Researcher: The target is a YolD-like family protein from Flavobacteriales: MKTTTLAGTPTLIQKEDIPNLRFPKEPLQRSKDEQSILRKTLRDSMVLGNIHHRKIRIVFQDEEGIKEVRTTIWAADDRFIVLKKGVSIPVDRVVEITF

The starting antibody Fv is: VH: QVQLQQSGPRLVRPSQTLSLTCAISGDLVSNRAYGWSWIRQSPSRGLEWLGRTFFVPYGFNEYAVSVKSRITVNPDTSRNQFTLQLNSVTPEDTALYYCARITDPDNQLLLDYWGQGTLVTVSS VL: QSALTQPASVSGSPGQSITISCTGTSSDVVIDGGVTWYQQHPDKAPKVLLYYVSKRISGVSSRFSGSKSGNTASLTISGLQAEDQADYHCSSNSISSPFVFGGGTKLTVL

Backbone model:
């Protein structure tokens, strides 16, 4: 489920470009229900990526706008999603996760 | 050629901290292409993953649920090594301990290089 | 109690083919295509043979092959040789652990 506002078409990038991005420290605004849904979706996406070896679409917002990457997830905790080659995305900047 | 060389004590008393070191040659602990892991092996439980570290911004460590309250894994870039600390050990922690490198050759994590193993006995 | 089940032992004679199974036993370890096989000789560290069910690590003999059917992965060793006598471990992942290991299979070459 997308958050409250679609601010434009996500820019598809490669995970290798993520280290060049700058993330505001302010989390994206989410209701309690939206946060619960995101946490469940992240856990389900780790199952698909880690157990079924399927690429996951991660949409996130840095300081410049909305971007997406398609990859598998190496690991995640409540702060960060770690992708292949040691690239990370702050969980609180994630807009949407889909398959 | 990547080699992992382990060091640390072979006998630890109950309630103390088990500390092991894995020195890396032929690669860097800071190489973001890889991760670094500790595994142990015992006759009763077989191979058991304990924890891993990725060298990413802000650090990322992950630990097995069974030891999460007692374990720390730390990279050390100055010595090109990573360490295991396991607090409050009991005889059930007696095992052959391995360090290993995590690689992802085709979207599956695996352990490609292993240290030689350190048999640690926890006994009075 | 491993979430991946392997037979405790398997035996075969030189020149024969043998198969070692690895079966996932829960929804948390619904074995995908991502099974890795390790060979471990006595007093040695494990060595990876196959990953992603059937892909061989460089330098591993083509006598080692892998397959998967449903929630069971299989390692097949053809043309069995004395040096194949070792423990064999399968590995996959779960929601809570990036490395789940089977209980291991001791292969005896008769």
């Amino acid at each position: 489920m997308k958050t409250t506002t679609l601010a434009g078409t996500p820019t598809l990038i490669q995970k290798e470009d993520i280290p060049n991005l700058r993330f505001p420290k302010e989390p994206l605004q989410r209701s309690k229900d939206e946060q619960s849904i995101l946490r469940k979706t992240l856990r389900d996406s780790m199952v698909l990526g880690n157990i079924h070896h399927r690429k996951i679409r991660i949409v996130f917002q840095d300081e410049e706008g909305i971007k997406e990457v398609r990859t598998t997830i190496w690991a995640a905790d409540d702060r960060f999603i770690v992708l292949k080659k040691g690239v990370s995305i702050p969980v609180d900047r994630v807009v949407e996760i889909t398959f | 050629q990547v080699q992992l060389q382990q060091s640390g004590p072979r006998l630890v008393r109950p309630s103390q901290t088990l500390s092991l070191t894995c020195a890396i040659s032929g690669d860097l602990v800071s190489n973001r292409a890889y991760g670094w892991s500790w595994i142990r092996q015992s006759p009763s439980r077989g191979l058991e993953w304990l924890g891993r570290t990725f060298f990413v911004p802000y650090g990322f460590n992950e630990y097995a649920v069974s030891v999460k309250s007692r374990i720390t894994v730390n990279p050390d870039t100055s010595r090109n090594q990573f360490t295991l600390q396991l607090n409050s050990v009991t005889p059930e922690d007696t095992a052959l301990y391995y360090c290993a490198r995590i690689t992802d050759p085709d979207n599956q994590l695996l352990l490609d290089y292993w240290g030689q193993g350190t048999l640690v006995t926890v006994s009075s | 109690q491993s979430a991946l089940t392997q037979p405790a032992s398997v035996s075969g004679s030189p020149g024969q083919s043998i198969t070692i199974s690895c079966t996932g036993t829960s929804s948390d370890v619904v074995i995908d295509g991502g099974v890795t096989w390790y060979q471990q000789h006595p007093d040695k560290a494990p060595k990876v043979l196959l990953y992603y069910v059937s892909k061989r690590i460089s330098g591993v003999s083509s006598r080692f092959s892998g397959s998967k059917s449903g929630n069971t992965a299989s390692l097949t060793i053809s043309g069995l040789q004395a040096e194949d006598q070792a423990d064999y471990h399968c590995s996959s992942n779960s929601i809570s652990s990036p490395f789940v290991f089977g209980g291991g299979t001791k292969l005896t070459v008769l």

Modeller: All structures and binding outcomes here are computed predictions, not assay measurements.

Researcher: Numbering each chain sequentially, what would you expect from heavy-chain (HC) R52V and D104I? HC R52 hydrogen-bonds to the backbone of target W74, while HC D104 contacts and hydrogen-bonds to target W74 and K84.

Modeller: Expect much weaker binding. No reliable bound arrangement emerges, probably because hydrophobic side chains cannot replace the polar bonds around target W74.

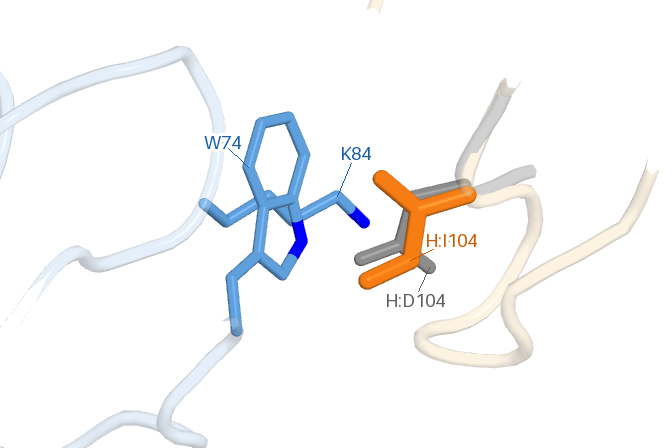
HC D104I is overlaid on the earlier pose, with the old side chain gray, the new one orange, and target W74 and K84 blue. Here and below, any dashes link polar atoms that lie close in one sampled model; the text counts only contacts that most of the models share.

Researcher: What would you anticipate from HC R32K with light-chain (LC) Y52T? HC R32 shares a backbone hydrogen bond with target G86, and LC Y52 rests against target H53.

Modeller: Essentially no predicted change, so the start remains the current lead. Lysine keeps the bond, which involves only backbone atoms. Threonine loses the target H53 contact, apparently at little cost.

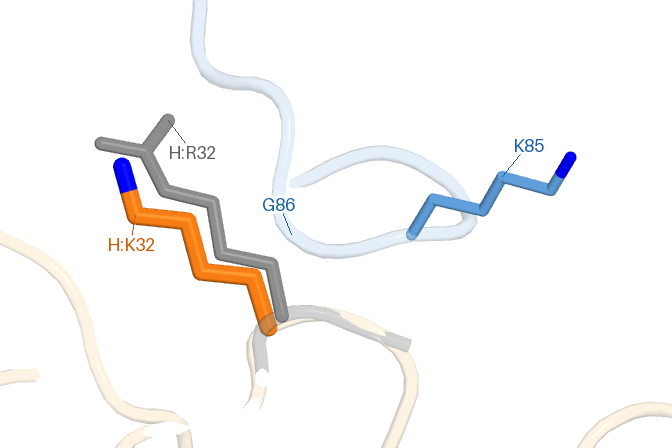
HC R32K is shown beside target K85 and G86.

Researcher: Is HC F60Y with HC D106L and LC D28N worth pursuing? HC F60 covers target A75, A76, D77 and V82; neither binder aspartate makes a lasting contact.

Modeller: No, predicted binding is far worse, and the complex becomes uncertain. Tyrosine's hydroxyl may be hard to bury on that largely nonpolar patch, though the other mutations could contribute.

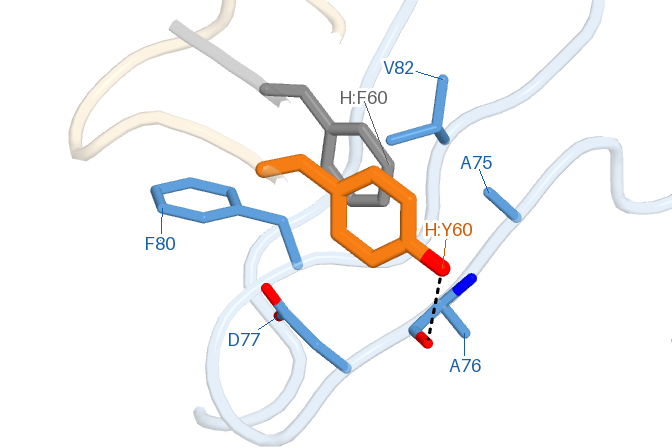
HC F60Y is shown with target A75, A76, D77, F80 and V82.

Researcher: Does HC F54I with LC D32P make a better binder? The original residues lean on target W74 and H52, respectively.

Modeller: No, it is predicted worse. Isoleucine still meets target W74, and HC R32 gains packing on target K85 and G86, but proline loses target H52. That loss or the missing aromatic ring could be responsible.

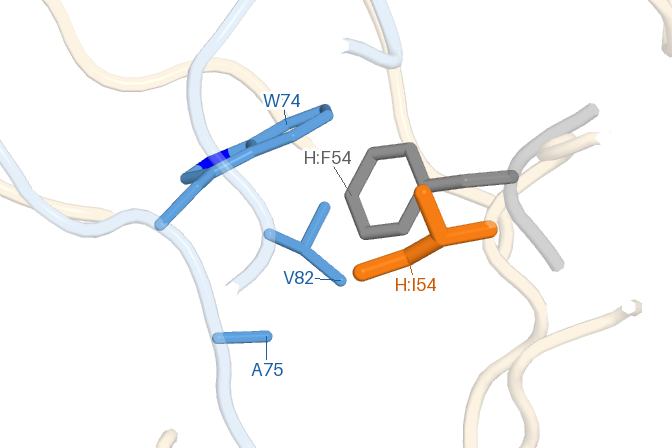
HC F54I is shown near target W74, A75 and V82.

Researcher: What would you expect from HC R52I, Y58L and Q108L? The old residues bond to the target's W74 backbone, touch its F80 and touch its H53, respectively.

Modeller: Expect far weaker binding, with no dependable placement. As in the first step, HC R52 is removed, which suggests that its hydrogen bond matters, although neither step isolates it.

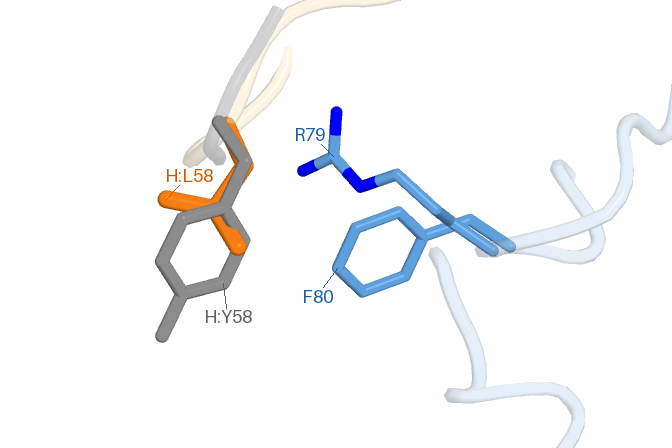
HC Y58L is overlaid on the earlier pose near target R79 and F80.

Researcher: What would you anticipate from HC D104E and D106S? HC D104 engages target W74 and K84, while HC D106 has no regular partner.

Modeller: A large predicted decline, leaving the binding geometry unresolved. Glutamate preserves the charge, so aspartate's shorter reach may matter, or losing HC D106 may hurt indirectly.

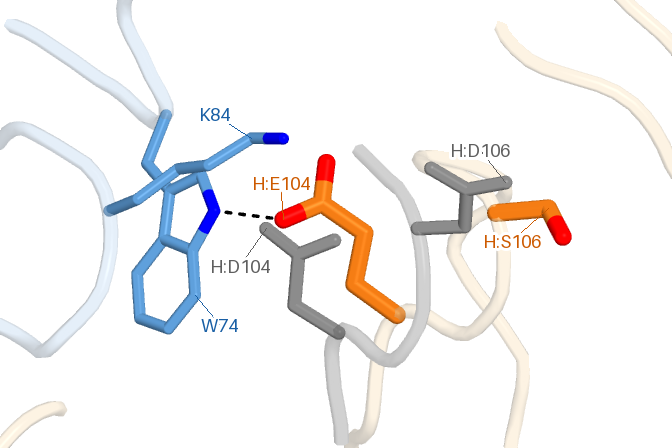
HC D104E and D106S are shown with target W74 and K84.

Researcher: Is HC A33G with HC L109I and LC S94G worth pursuing? HC A33 grazes target W74 and K85, HC L109 rests on that tryptophan, and LC S94 has no consistent contact.

Modeller: No, it is predicted to bind worse, with an uncertain placement. The glycines may loosen their loops, or isoleucine's branching may fit target W74 poorly.

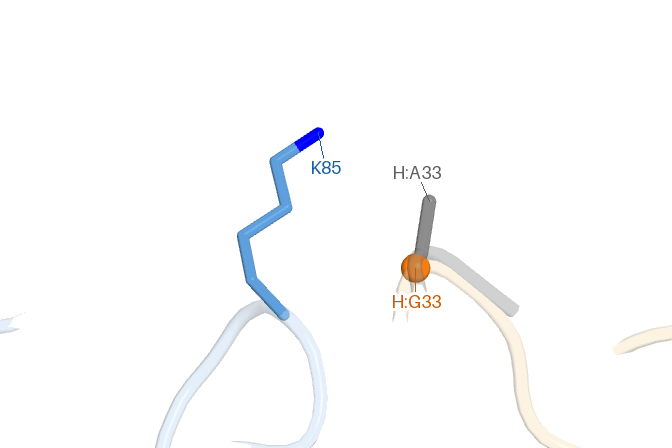
HC A33G is shown near target K85.

Researcher: Is HC P105I with LC N93I predicted to be the better binder? HC P105 lacks a persistent contact; LC N93 touches target N50 and I51 and hydrogen-bonds to the former's backbone.

Modeller: Yes, it is predicted better and becomes the current lead. LC I93 lies against target V47 and I51, while HC I105 remains unengaged. Nonpolar packing on this helix plausibly outweighs the lost bond, though removing proline might also help the HC loop.

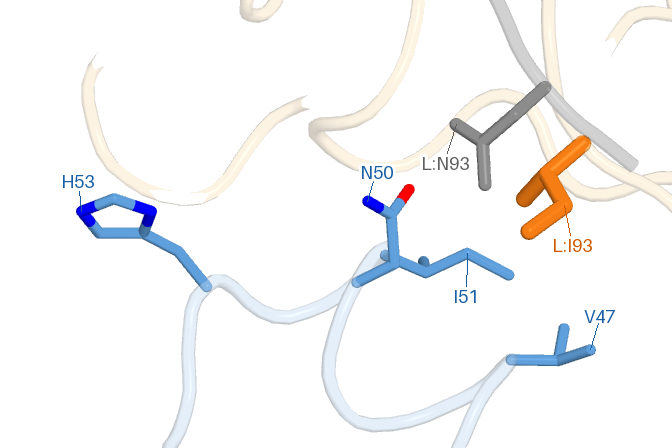
LC N93I is shown with target V47, N50, I51 and H53.

Researcher: What would you expect from HC G59W and F60Y? The glycine brushes target R79, and the phenylalanine covers target A75, A76, D77 and V82.

Modeller: Expect much weaker binding, without a trustworthy complex. Tryptophan may distort a turn that needs glycine, and both variants carrying HC F60Y fare badly, so the hydroxyl remains a suspect.

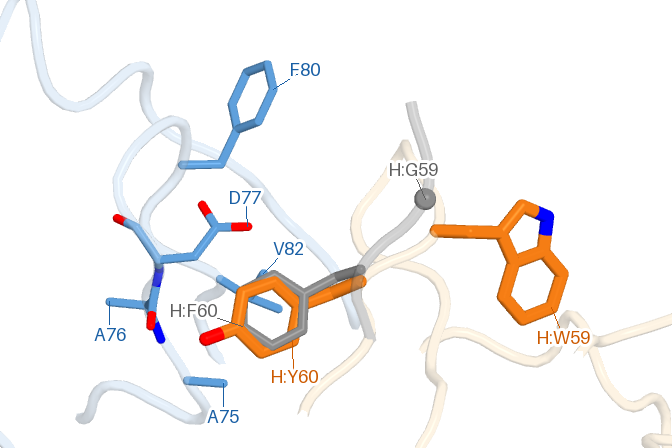
HC F60Y and G59W are overlaid on the earlier pose with target A75, A76, D77, F80 and V82.

Researcher: What would you anticipate from HC F54H with LC D32S? HC F54 now sits against target W74 and A75, while LC D32 skims target I51 and H52.

Modeller: A predicted decline. Histidine only grazes target W74, and serine only grazes target I51. New hydrogen bonds elsewhere, to target N50 and R43, seemingly cannot offset the poorer packing of a smaller, more polar ring.

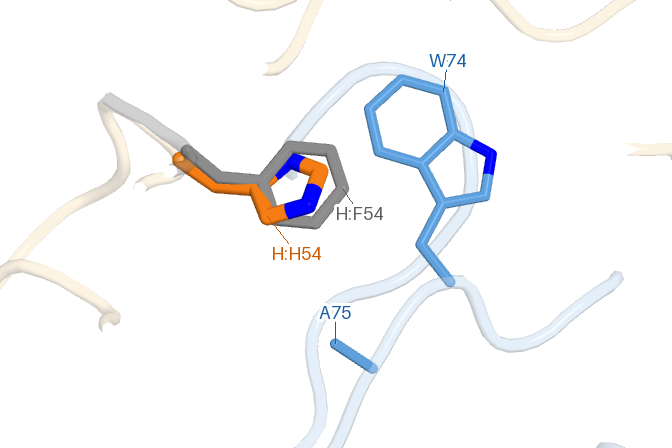
HC F54H is shown beside target W74 and A75.

Researcher: Is HC V56T with LC S94F worth pursuing? The valine contacts target V82 and G86; the serine lightly touches target V47.

Modeller: Yes, predicted binding improves, making this the current lead. Threonine keeps both contacts, phenylalanine finds no stable partner, and HC R32 loses its bond to target G86. These contacts do not explain the gain.

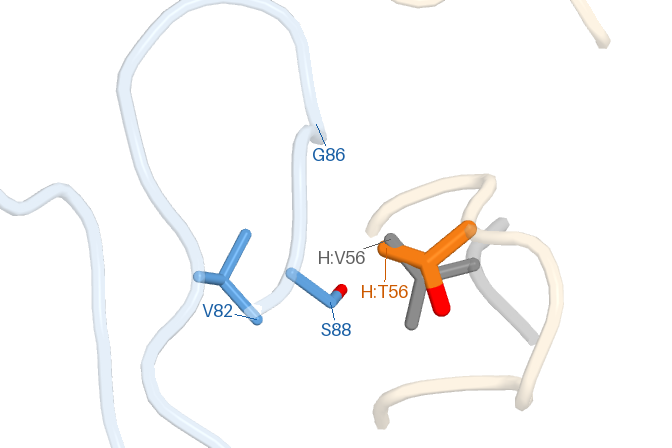
HC V56T is shown with target V82, G86 and S88.

Researcher: Do HC R32S and F54R make a better binder? HC R32 now just brushes target W74, K85 and G86, while HC F54 leans on target W74 and A75.

Modeller: No, the prediction is far worse, with no settled arrangement. Putting a charge on that nonpolar surface is the likely cost, though losing HC R32 may add to it.

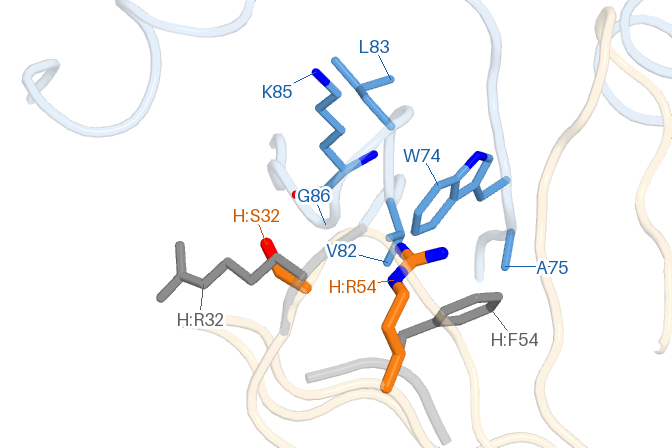
HC F54R and R32S are overlaid on the earlier pose with target W74, A75, V82, L83, K85 and G86.

Researcher: What would you expect from HC F54Y, HC D106L and LC Y52W? HC F54 meets target W74 and A75; HC D106 now has a backbone hydrogen bond to target H53, which LC Y52 also touches.

Modeller: Expect much weaker binding. Tyrosine adds target V82, tryptophan adds target N50 and I51, leucine keeps the bond, and HC E62 gains a salt bridge to target R43. However, HC T56 loses target G86, and HC G59 loses a backbone bond to target R79. The larger rings may displace that loop.

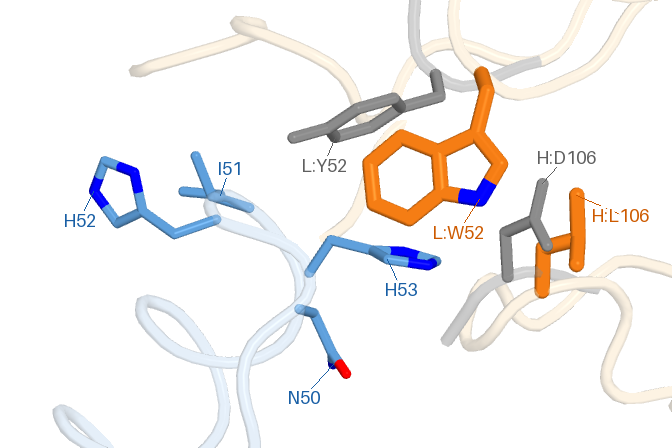
LC Y52W and HC D106L are shown with target N50, I51, H52 and H53.

Researcher: What would you anticipate from HC T56I with LC G33A? The threonine rests on target V82 and G86, and the glycine skims target I51.

Modeller: A predicted decline. Isoleucine keeps both contacts, alanine brushes target V47, N50 and I51, and HC R32 regains its bond to target G86. LC I93 loses target V47, perhaps because the added methyl crowds the helix.

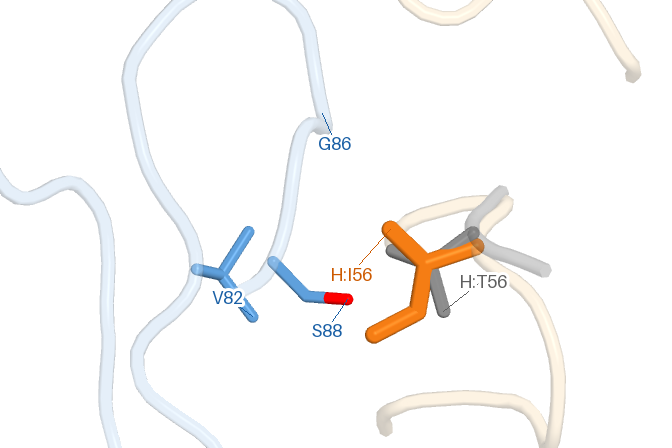
HC T56I is shown with target V82, G86 and S88.

Researcher: Is HC T56N with LC G34Y worth pursuing? HC T56 has those same partners, and LC G34 makes slight contact with target I51.

Modeller: No, it is predicted worse. Asparagine trades its packing for a hydrogen bond to target S88, tyrosine reaches target H53, and HC R32 bonds to target G86. LC I93 again leaves target V47, suggesting that these gains cannot replace nonpolar packing.

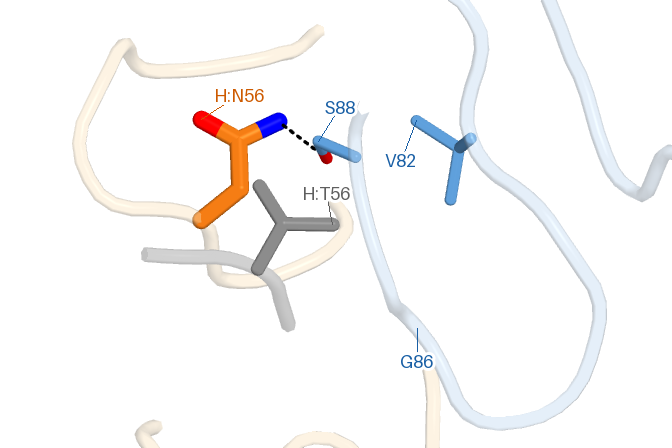
HC T56N is shown with target V82, G86 and S88.

Researcher: Does HC Q108L with LC F94S and I95L make a better binder? HC Q108 grazes target N50, LC F94 is unengaged, and LC I95 lies against target R43.

Modeller: Yes, it is predicted better and becomes the current lead. HC L108 has no lasting contact, LC S94 brushes target V47, and LC L95 skims target R43, D44 and V47. HC N107 and LC D32 gain hydrogen bonds to target T72 and H52, respectively, and HC R32 meets target K85, though LC V30 loses target I51. The benefit may come from this resettling.

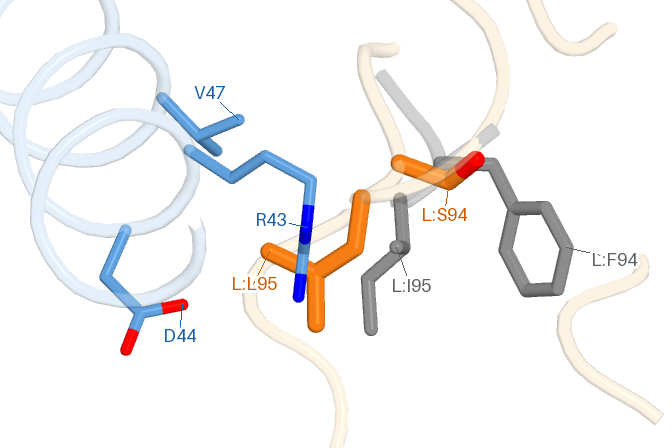
LC I95L and F94S are shown with target R43, D44 and V47.

Researcher: What would you expect from LC G33F and I93E? The glycine grazes target I51, and the isoleucine rests on target V47.

Modeller: Expect weaker binding. Phenylalanine still only grazes target I51, while glutamate trades target V47 for a hydrogen bond to target N50. LC Y52 gains a bond to target H53, but LC D32 loses its bond to target H52. A charge probably suits this nonpolar helix face poorly.

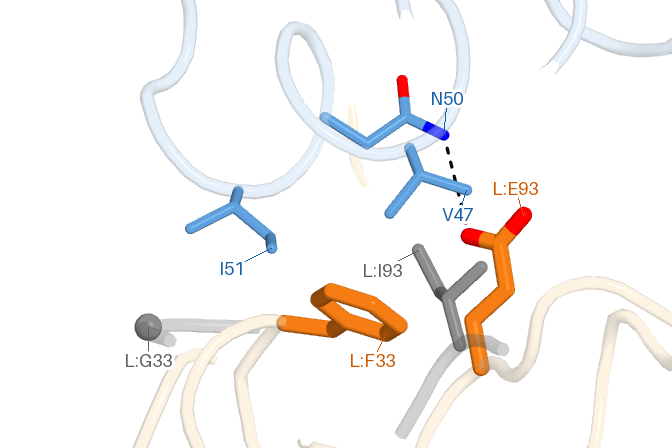
LC I93E and G33F are shown with target V47, N50 and I51.

Researcher: Which design is best overall?

Modeller: The current lead, predicted to bind far better than the start. It carries HC V56T, P105I and Q108L with LC N93I and I95L, and LC S94 is restored: VH: QVQLQQSGPRLVRPSQTLSLTCAISGDLVSNRAYGWSWIRQSPSRGLEWLGRTFFTPYGFNEYAVSVKSRITVNPDTSRNQFTLQLNSVTPEDTALYYCARITDIDNLLLLDYWGQGTLVTVSS VL: QSALTQPASVSGSPGQSITISCTGTSSDVVIDGGVTWYQQHPDKAPKVLLYYVSKRISGVSSRFSGSKSGNTASLTISGLQAEDQADYHCSSISLSSPFVFGGGTKLTVL

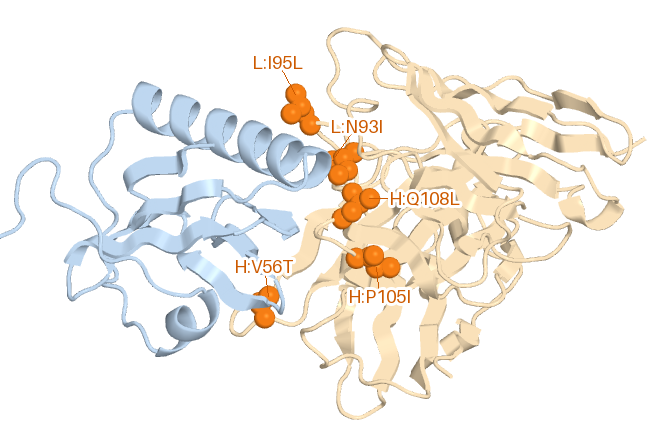
The final complex shows the target in pale blue, the binder in pale orange, and side chains that differ from the start as orange spheres.

Researcher: What does this target want from a binder?

Modeller: Every step combines mutations, so individual preferences are inferences. The predictions favor surrounding target W74 with a hydrogen-bonding arginine at HC 52, phenylalanine at HC 54, leucine at HC 109 and aspartate at HC 104, which also forms a salt bridge with target K84. On the neighboring strands, they favor aromatic HC Y58 and F60 and a small, branched HC T56. The target helix suits nonpolar LC I93 against its V47, while polar LC D32 and HC N107 bond to target H52 and T72.

They disfavor variants that replace HC R52 or D104, add polarity or charge at HC 54, HC 60 or LC 93, or enlarge the glycines at HC 59, LC 33 and LC 34. Extra contacts appear to count for little when they disturb existing packing.